# Redesigning a Nanobody Against Dynein Light Chain Roadblock, One Trial at a Time

The target is dynein light chain roadblock from Schizophora, a large group of flies. It is a small subunit of dynein, the motor that carries cargo along microtubules. The sequence used here may be one domain of the protein.

Target sequence: MNRILEKVIHQNGTIVDRILSEHTIGYVVSDNTANAVAETSFDNTSAQAILKHLHGLLVSTCQSVVRDIDPSNKLCFMRLGTRKFEYLVAPEEYFTITVVQ

The site combines a helical stretch (Lys7 to Asn12, then Val16 and Asp17), strand residues such as Tyr27, Val29, Glu39 and Phe95, and loops that contribute Ile4, Leu5, Thr14 and Glu92. Greasy patches therefore sit beside charged residues of both signs.

The binder is a nanobody, a single antibody domain that grips mainly through three loops, CDR1 to CDR3. Both chains are numbered sequentially.

Starting binder: QVQLQESGGGLVQAGGSLRLSCAASGTNIVVFSFGWYRQAPGKERELVAGISPRGGTDYADSVKSRFTISRDNAKNTVYLQMNSLKPEDTAVYYCAAVRLIRRDEEYWGQGTQVTVSS

In silico complex, binder last:
């Protein structure tokens, strides 16, 4: 594989590698423009719940809160710890990824 | 099934321009990195340009400033704008893709011929 593509892949992989671990139960990646699941390791019902509640409602709310506190700032990452699971949510410009662990 | 189809190749005079397209089907390209490769007869395949899911780009030195890779996620298509073409740009151009997460799977198109005459 040519070094240029490996470099571009590595830059994106480094971001994803900080979220993914050997303890990862699953993930959901959504297309921010289409508001649709783009890729997931979960069944459709679980993926749609994460899309609606985490990627949609919670991300939008937290982004608004961050902007209202500091208009020059931006939400980059959220961690939700629950009794059963931890949800790591990274909203990007074109996609949003949740990792469950 | 993920499939990539290149188009836009052809014969062009030196100094001219072409735009290559890579249309994807069977997936949403938002989760992919893409690269344009080229291979001239008797030469090794080389990466020309790459683009990430976040929109970051990189280029081979031989094409920097002349070629521009871009993506249109809504059209599920990646482009290579080739300006100031030279005879040494003559090659078969291939679109290649790798997923954001499962990067052990590589997808390739069948290639499109670009011929630059002097």
């Amino acid at each position: 594989m040519n070094r240029i593509l490996e470099k571009v892949i590595h830059q994106n992989g480094t971001i994803v590698d900080r979220i993914l671990s050997e303890h990862t139960i699953g993930y959901v990646v959504s297309d921010n423009t289409a508001n649709a699941v783009a890729e997931t390791s979960f069944d459709n019902t679980s993926a749609q719940a994460i899309l609606k509640h985490l990627h949609g409602l919670l991300v939008s709310t937290c982004q608004s809160v961050v902007r209202d506190i500091d208009p020059s700032n931006k939400l980059c990452f959220m961690r939700l710890g629950t009794r059963k699971f931890e949800y790591l949510v990274a909203p990007e410009e074109y996609f949003t990824i949740t990792v469950v662990q | 099934q993920v499939q990539l189809q290149e188009s836009g190749g052809g014969l062009v005079q030196a100094g001219g321009s072409l735009r290559l397209s890579c249309a994807a089907s069977g997936t949403n390209i938002v989760v992919f990195s893409f690269g344009w490769y080229r291979q001239a007869p008797g030469k090794e395949r080389e990466l020309v340009a790459g683009i990430s899911p976040r929109g970051g780009t990189d280029y081979a030195d031989s094409v920097k400033s002349r070629f521009t890779i871009s993506r249109d996620n809504a059209k599920n298509t990646v482009y290579l704008q080739m300006n100031s073409l030279k005879p040494e740009d003559t090659a078969v151009y291939y679109c290649a893709a790798v997923r954001l997460i499962r990067r052990d799977e590589e997808y390739w198109g069948q290639g499109t011929q670009v011929t630059v005459s002097s």

In the starting model, binder Leu100 and Ile101 (CDR3) fill the greasy part of the site. Around them, Arg54 pairs with target Glu92, Asp58 with Lys7, Arg99 and Arg102 with Glu39, and Arg103 with Asp17. All structures and outcomes here are computed, not measured: each effect comes from comparing interface scores given by a structure prediction model. Every trial is compared with the baseline, the best design so far.

Trial 1. The swaps are Ile51Tyr in CDR2 and Arg103His in CDR3, and predicted binding is reduced. Tyr51 adds only a marginal touch on target Tyr94. At 103, arginine packs on Ile9 and forms a salt bridge with Asp17; histidine keeps Ile9 and reaches Met1, but the salt bridge is gone. That lost charge pairing may explain the drop, though the two swaps are not separated. The baseline stays as it was.

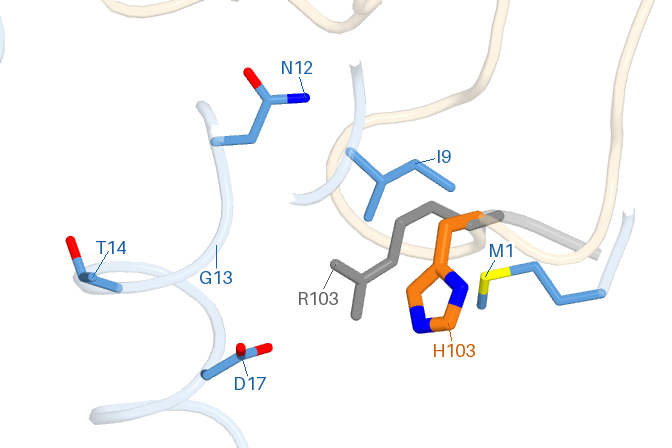
Close-up of Arg103His, with the old side chain in gray, the new one in orange and target residues, including Ile9 and Asp17, in blue. Each close-up shows one of several predicted models, with close polar atoms joined by dashes; the text goes by what most predictions agree on, which may be fewer bonds.

Trial 2. Three swaps arrive together: Gly56Leu in CDR2, and Arg99Tyr and Glu106Phe in CDR3. The combination is predicted to bind worse. Leu56 now packs on target Asn12, and Phe106 on Asn2 and Leu5, where the old residues had no steady contact. Tyr99 rests against Glu39 but gives up arginine's salt bridge. With more contacts gained than lost, the contacts don't explain the result, and no single swap can be blamed. The baseline is unchanged.

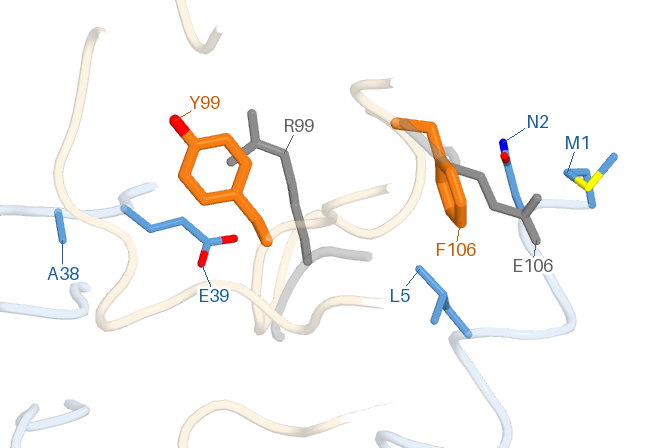
Close-up of Glu106Phe and Arg99Tyr, with target residues including Leu5 and Glu39.

Trial 3. A single CDR2 swap, Asp58Tyr, is predicted to be advantageous. Asp58 forms a salt bridge with target Lys7. Tyr58 trades it for a hydrogen bond to the same lysine and also packs against it. A likely reason is that the large aromatic ring covers the lysine's long side chain while its hydroxyl still offers a polar contact. Tyr58 joins the baseline.

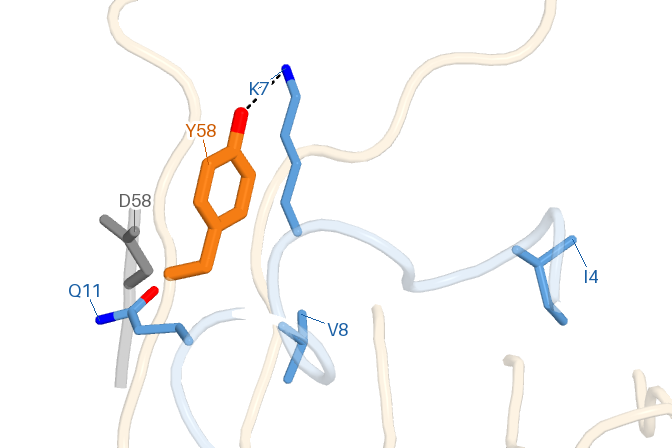
Close-up of Asp58Tyr, with target residues including Lys7 and Val8.

Trial 4. Ser33His, in CDR1, is predicted to be tolerated, with binding about the same. Ser33 only grazes target Leu5, Val8 and Ile9, whereas His33 packs properly on Ile9. Nearby, Val98 loses its packing on Leu5, which may offset the gain. The swap is not carried forward, so Ser33 remains in the baseline.

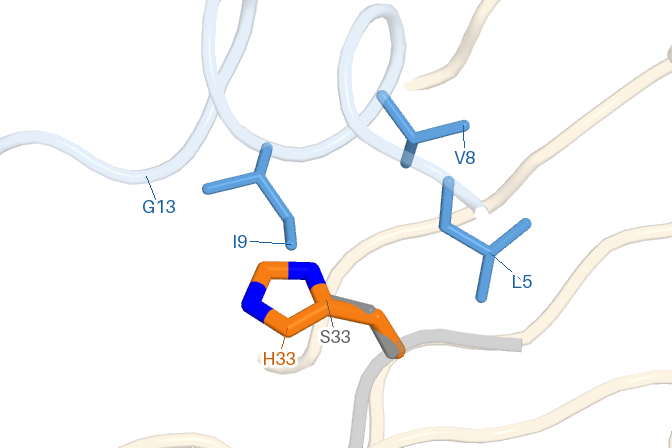
Close-up of Ser33His, with target residues including Leu5 and Ile9.

Trial 5. Ala97Val, at the start of CDR3, is predicted to be damaging. Both side chains only graze target Ile4 and Leu5, and Arg99 and Ile101 even gain contacts with Glu39. The contacts don't account for the loss; the bulkier valine may simply fit less well here. Ala97 stays in the baseline.

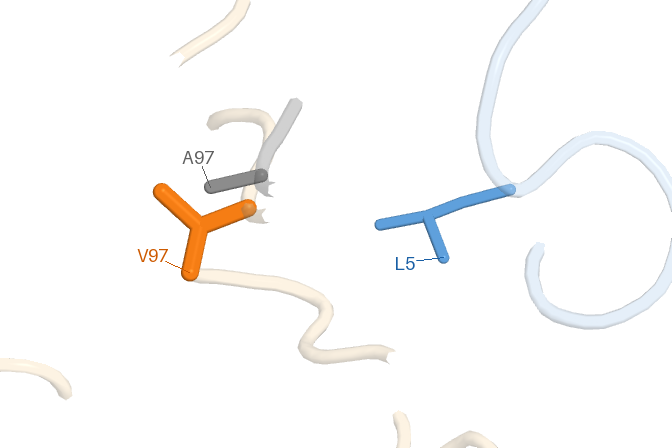
Close-up of Ala97Val beside target residue Leu5.

Trial 6. Gly56Asn, in CDR2, leaves predicted binding unchanged. Glycine has no side chain to offer and only skims target Asn12; asparagine packs against it. One extra polar neighbor at this spot seems to be worth little. The baseline keeps Gly56.

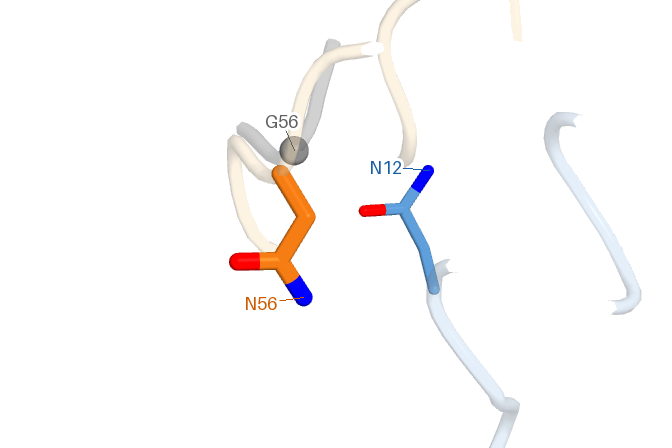
Close-up of Gly56Asn beside target residue Asn12.

Trial 7. Val98Ser, in CDR3, is predicted to bind worse. Val98 packs on a greasy trio in the target: Ile4, Leu5 and Ile9. Ser98 holds on to Ile4 alone. A small polar side chain is probably a poor substitute for a greasy one in these surroundings. Val98 remains.

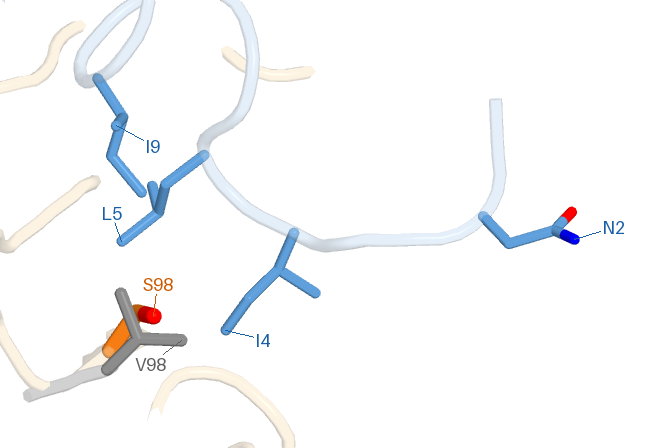
Close-up of Val98Ser, with target residues including Ile4, Leu5 and Ile9.

Trial 8. Arg54Asn in CDR2 is paired with Val98Ala in CDR3, and the pair is predicted to be harmless, with no real change. Arg54 packs on target Phe95 and Glu92 and forms a salt bridge with the latter; Asn54 keeps only a hydrogen bond to Glu92. Ala98 merely skims the residues that valine packs on. Leu100 gains packing on Thr14, which may compensate in part. Neither swap enters the baseline.

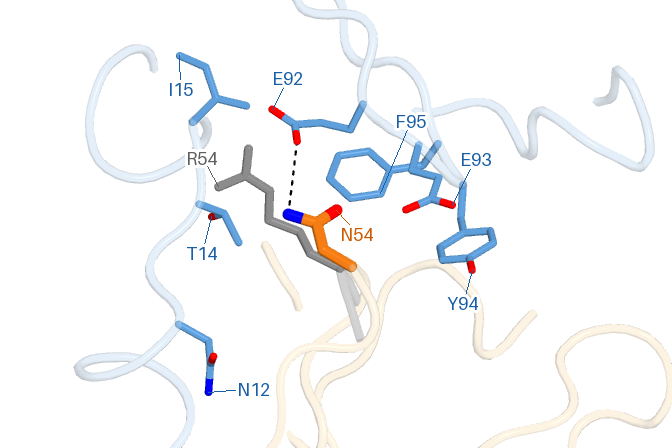
Close-up of Arg54Asn, with target residues including Glu92 and Phe95.

Trial 9. Arg54Asn returns, now with Arg99Gly and Arg102Lys in CDR3, and predicted binding is improved. Asn54 forms a hydrogen bond to target Glu92 and packs on it and on Phe95. Gly99 has no steady contact and Lys102 only skims Tyr27 and Glu39, so both salt bridges with Glu39 vanish. Meanwhile Val30 gains packing on Phe95, and Ile101 on Val29. The better greasy packing may outweigh the lost charge pairs, but the three swaps can't be told apart. All three join the baseline.

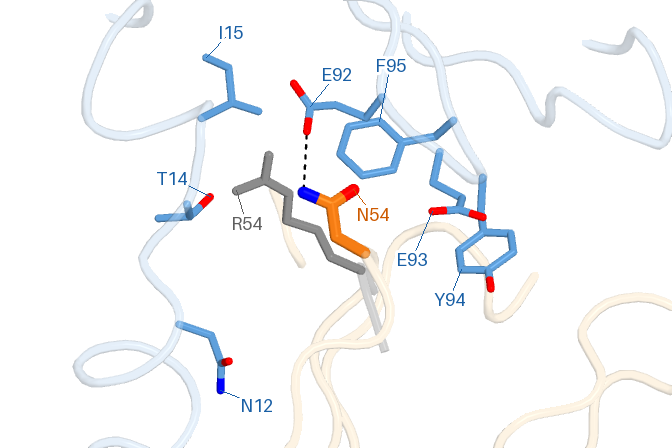
Close-up of Arg54Asn in the three-swap design, with target residues including Glu92 and Phe95.

Trial 10. Val30Leu in CDR1 is combined with Asn54Lys and Thr57Asp in CDR2, and the set is predicted to be strongly damaging. Lys54 makes a salt bridge with target Glu92 and reaches Asn12, so position 54 looks busier than before. Elsewhere, Leu30 drops Phe95, Asp57 loses the backbone hydrogen bond that Thr57 makes to Gln11, and Asn28 loses its hydrogen bond to Asp31. Those losses may matter more than the new charge pair, but no swap is isolated. The baseline holds.

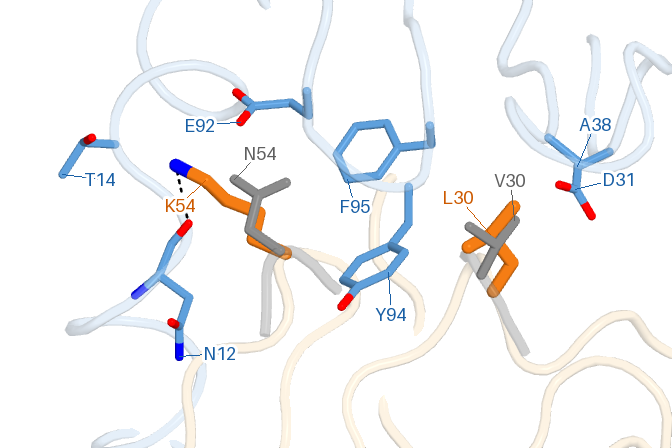
Close-up of Asn54Lys and Val30Leu, with target residues including Asn12, Glu92 and Phe95.

Trial 11. Ser52His and Tyr58Gly in CDR2 join Ile101Tyr in CDR3, and predicted binding is greatly reduced. His52 adds a contact with target Gly13. Gly58, however, abandons Lys7, and Tyr101 keeps Leu20 and Tyr27 but loses Val16, Val29 and Glu39. The loss of packing at both 58 and 101 is a plausible cause, with the shares unknown. The baseline does not move.

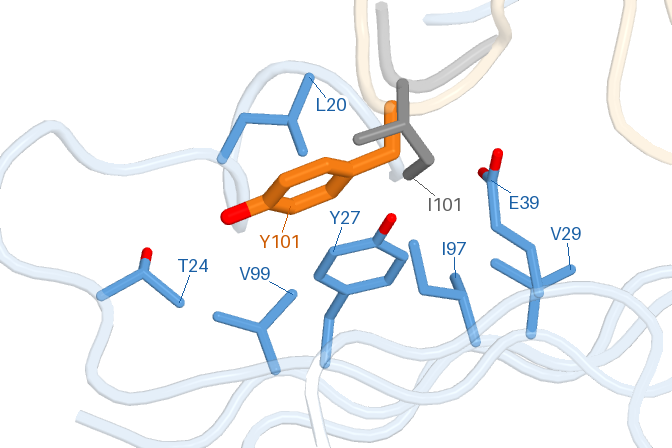
Close-up of Ile101Tyr, with target residues including Leu20, Tyr27 and Val29.

Trial 12. The swaps are Asn28Ser in CDR1, Gly50Arg in CDR2 and Ile101Leu in CDR3, and together they are predicted to bind far worse. In the baseline, Asn28 hydrogen-bonds to target Asp31, Gly50 grazes Val8, and Ile101 packs on several residues, from Val16 to Glu39. The model can't place the new version with confidence, so its contacts can't be read. A large, charged arginine replacing glycine is one possible culprit, but nothing isolates it. The baseline stands.

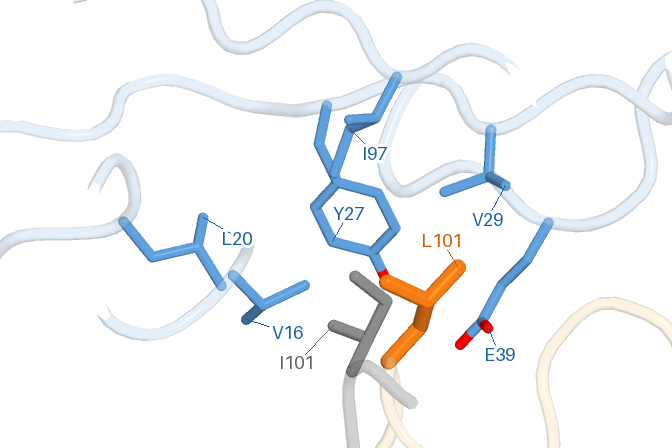
Close-up of Ile101Leu, laid onto the earlier design's pose, with target residues including Val16, Tyr27 and Val29.

Trial 13. Val31Leu in CDR1, Asn54Arg in CDR2 and Val98Leu in CDR3 are tried together, and the trio is predicted to be severely harmful. Val31 normally packs on target Val29 and Ala38, Asn54 on Glu92 and Phe95, and Val98 on Ile4 and Leu5. Again the model settles on no trustworthy placement, so there are no new contacts to explain the drop. The baseline is kept.

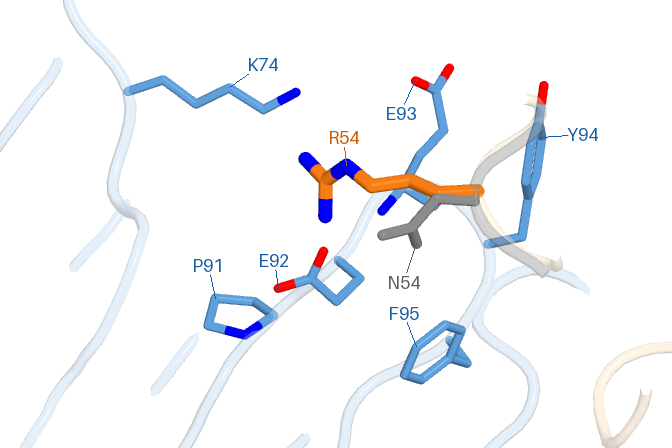
Close-up of Asn54Arg, laid onto the earlier design's pose, with target residues including Glu92 and Phe95.

Trial 14. Ser33His comes back, this time with Pro53Ala in CDR2, and the pair is predicted to be helpful. His33 packs on target Ile9, which Ser33 only grazes, and Ala53 still packs on Phe95 as proline did. There are costs: Ser52 loses Asn12, and Glu105 now sits near the like-charged Glu39. Ser33His was neutral alone, which hints at a role for Pro53Ala, but that test used an earlier baseline. Both swaps are carried forward.

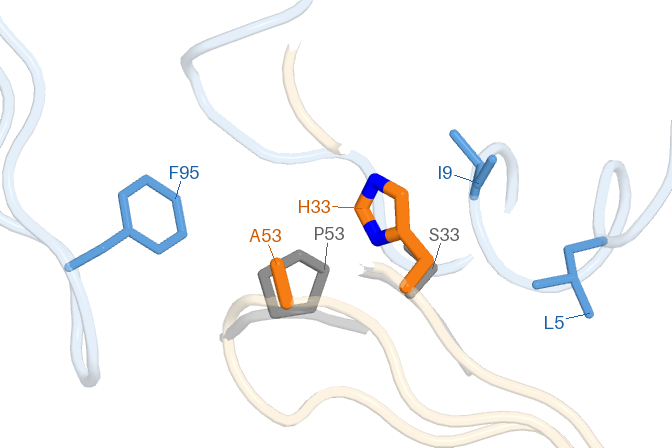
Close-up of Pro53Ala and Ser33His, with target residues Leu5, Ile9 and Phe95.

Trial 15. Gly35Phe in CDR1 and Ser52Thr in CDR2 go in together, and predicted binding is reduced. Phe35 packs on target Leu5, Val8 and Ile9, and Thr52 on Asn12. Yet Tyr37 loses its hydrogen bond to the backbone of Leu5, Thr57 its backbone bond to Gln11, and Tyr58 its packing on Lys7. Phenylalanine's bulk may disturb these neighbors, though the pair is not separated. The baseline remains.

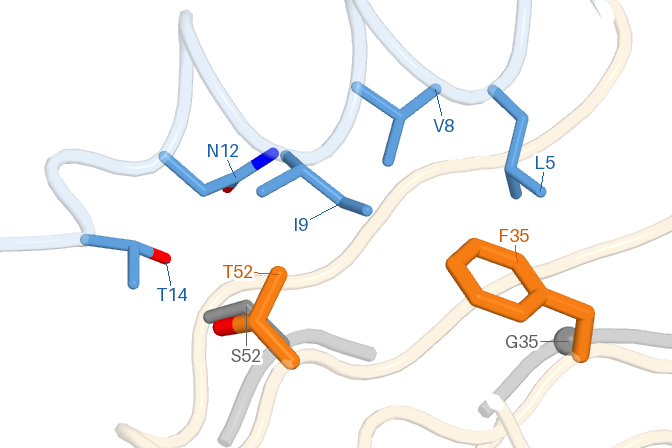
Close-up of Ser52Thr and Gly35Phe, with target residues including Leu5, Ile9 and Asn12.

Trial 16. Three histidines enter CDR2 at once, Asn54His, Gly56His and Tyr58His, and the change is predicted to be harmful. His54 reaches target Glu92 and Phe95 as well as Thr14, and His56 only grazes Asn12, as glycine did. But His58 loses Val8, Ala53 loses Phe95, and Thr57 loses its backbone hydrogen bonds to Gln11 and Asn12. The gains at 54 may not repay these losses, and no single histidine can be singled out. The baseline is retained.

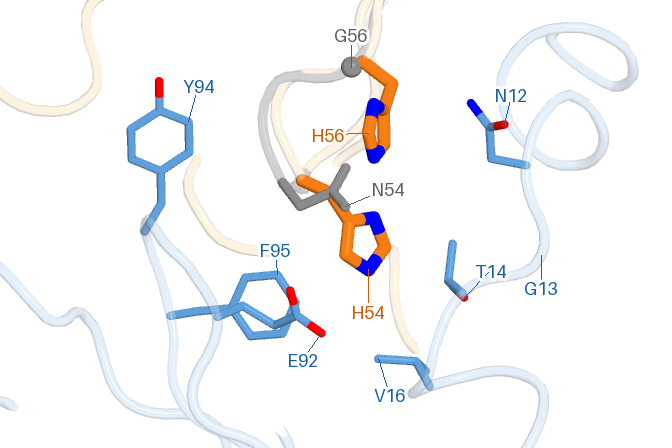
Close-up of Asn54His and Gly56His, with target residues including Asn12, Thr14 and Phe95.

The best design overall is therefore the one from trial 14. It carries Ser33His, Pro53Ala, Arg54Asn, Asp58Tyr, Arg99Gly and Arg102Lys, and is predicted to bind far better than the start.

Final binder: QVQLQESGGGLVQAGGSLRLSCAASGTNIVVFHFGWYRQAPGKERELVAGISANGGTYYADSVKSRFTISRDNAKNTVYLQMNSLKPEDTAVYYCAAVGLIKRDEEYWGQGTQVTVSS

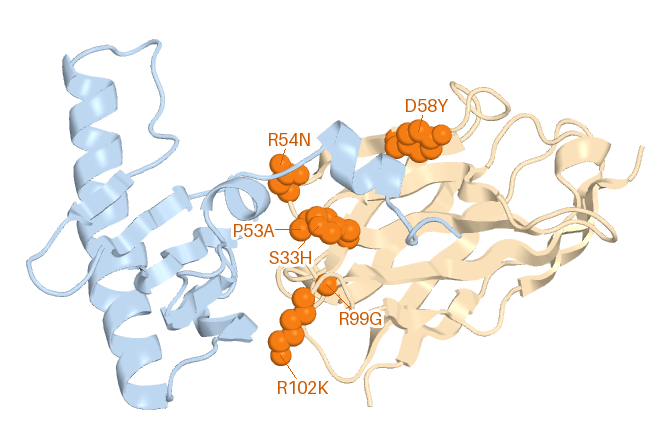
The whole final complex, with the target in pale blue, the binder in pale orange and the side chains that differ from the start as orange spheres.

What does this target want from a binder? The predictions favor a greasy core from CDR3. Val98 faces target Ile4 and Leu5, where serine alone does worse; alanine passed only alongside Arg54Asn. Leu100 covers Val16 and Phe95, though it was never varied. Ile101 reaches Leu20, Tyr27 and Val29, and both replacements, tyrosine and leucine, came in groups that fared far worse.

Around that core, the clearest single lesson is tyrosine at 58, which suits Lys7 better than aspartate does. Arginine at 103 is worth keeping for its salt bridge with Asp17, although its one replacement came with a second swap. Histidine at 33 and alanine at 53 are favored as a pair. At 54, asparagine does the job without a full charge.

More charge is not automatically better: the best design has no salt bridge to Glu39. The predictions also advise against adding bulk at 97, and urge caution with large side chains at 35 and 50, where the evidence comes only from combined swaps. Finally, new contacts alone are a weak guide, since several losing designs gained some while disturbing their neighbors.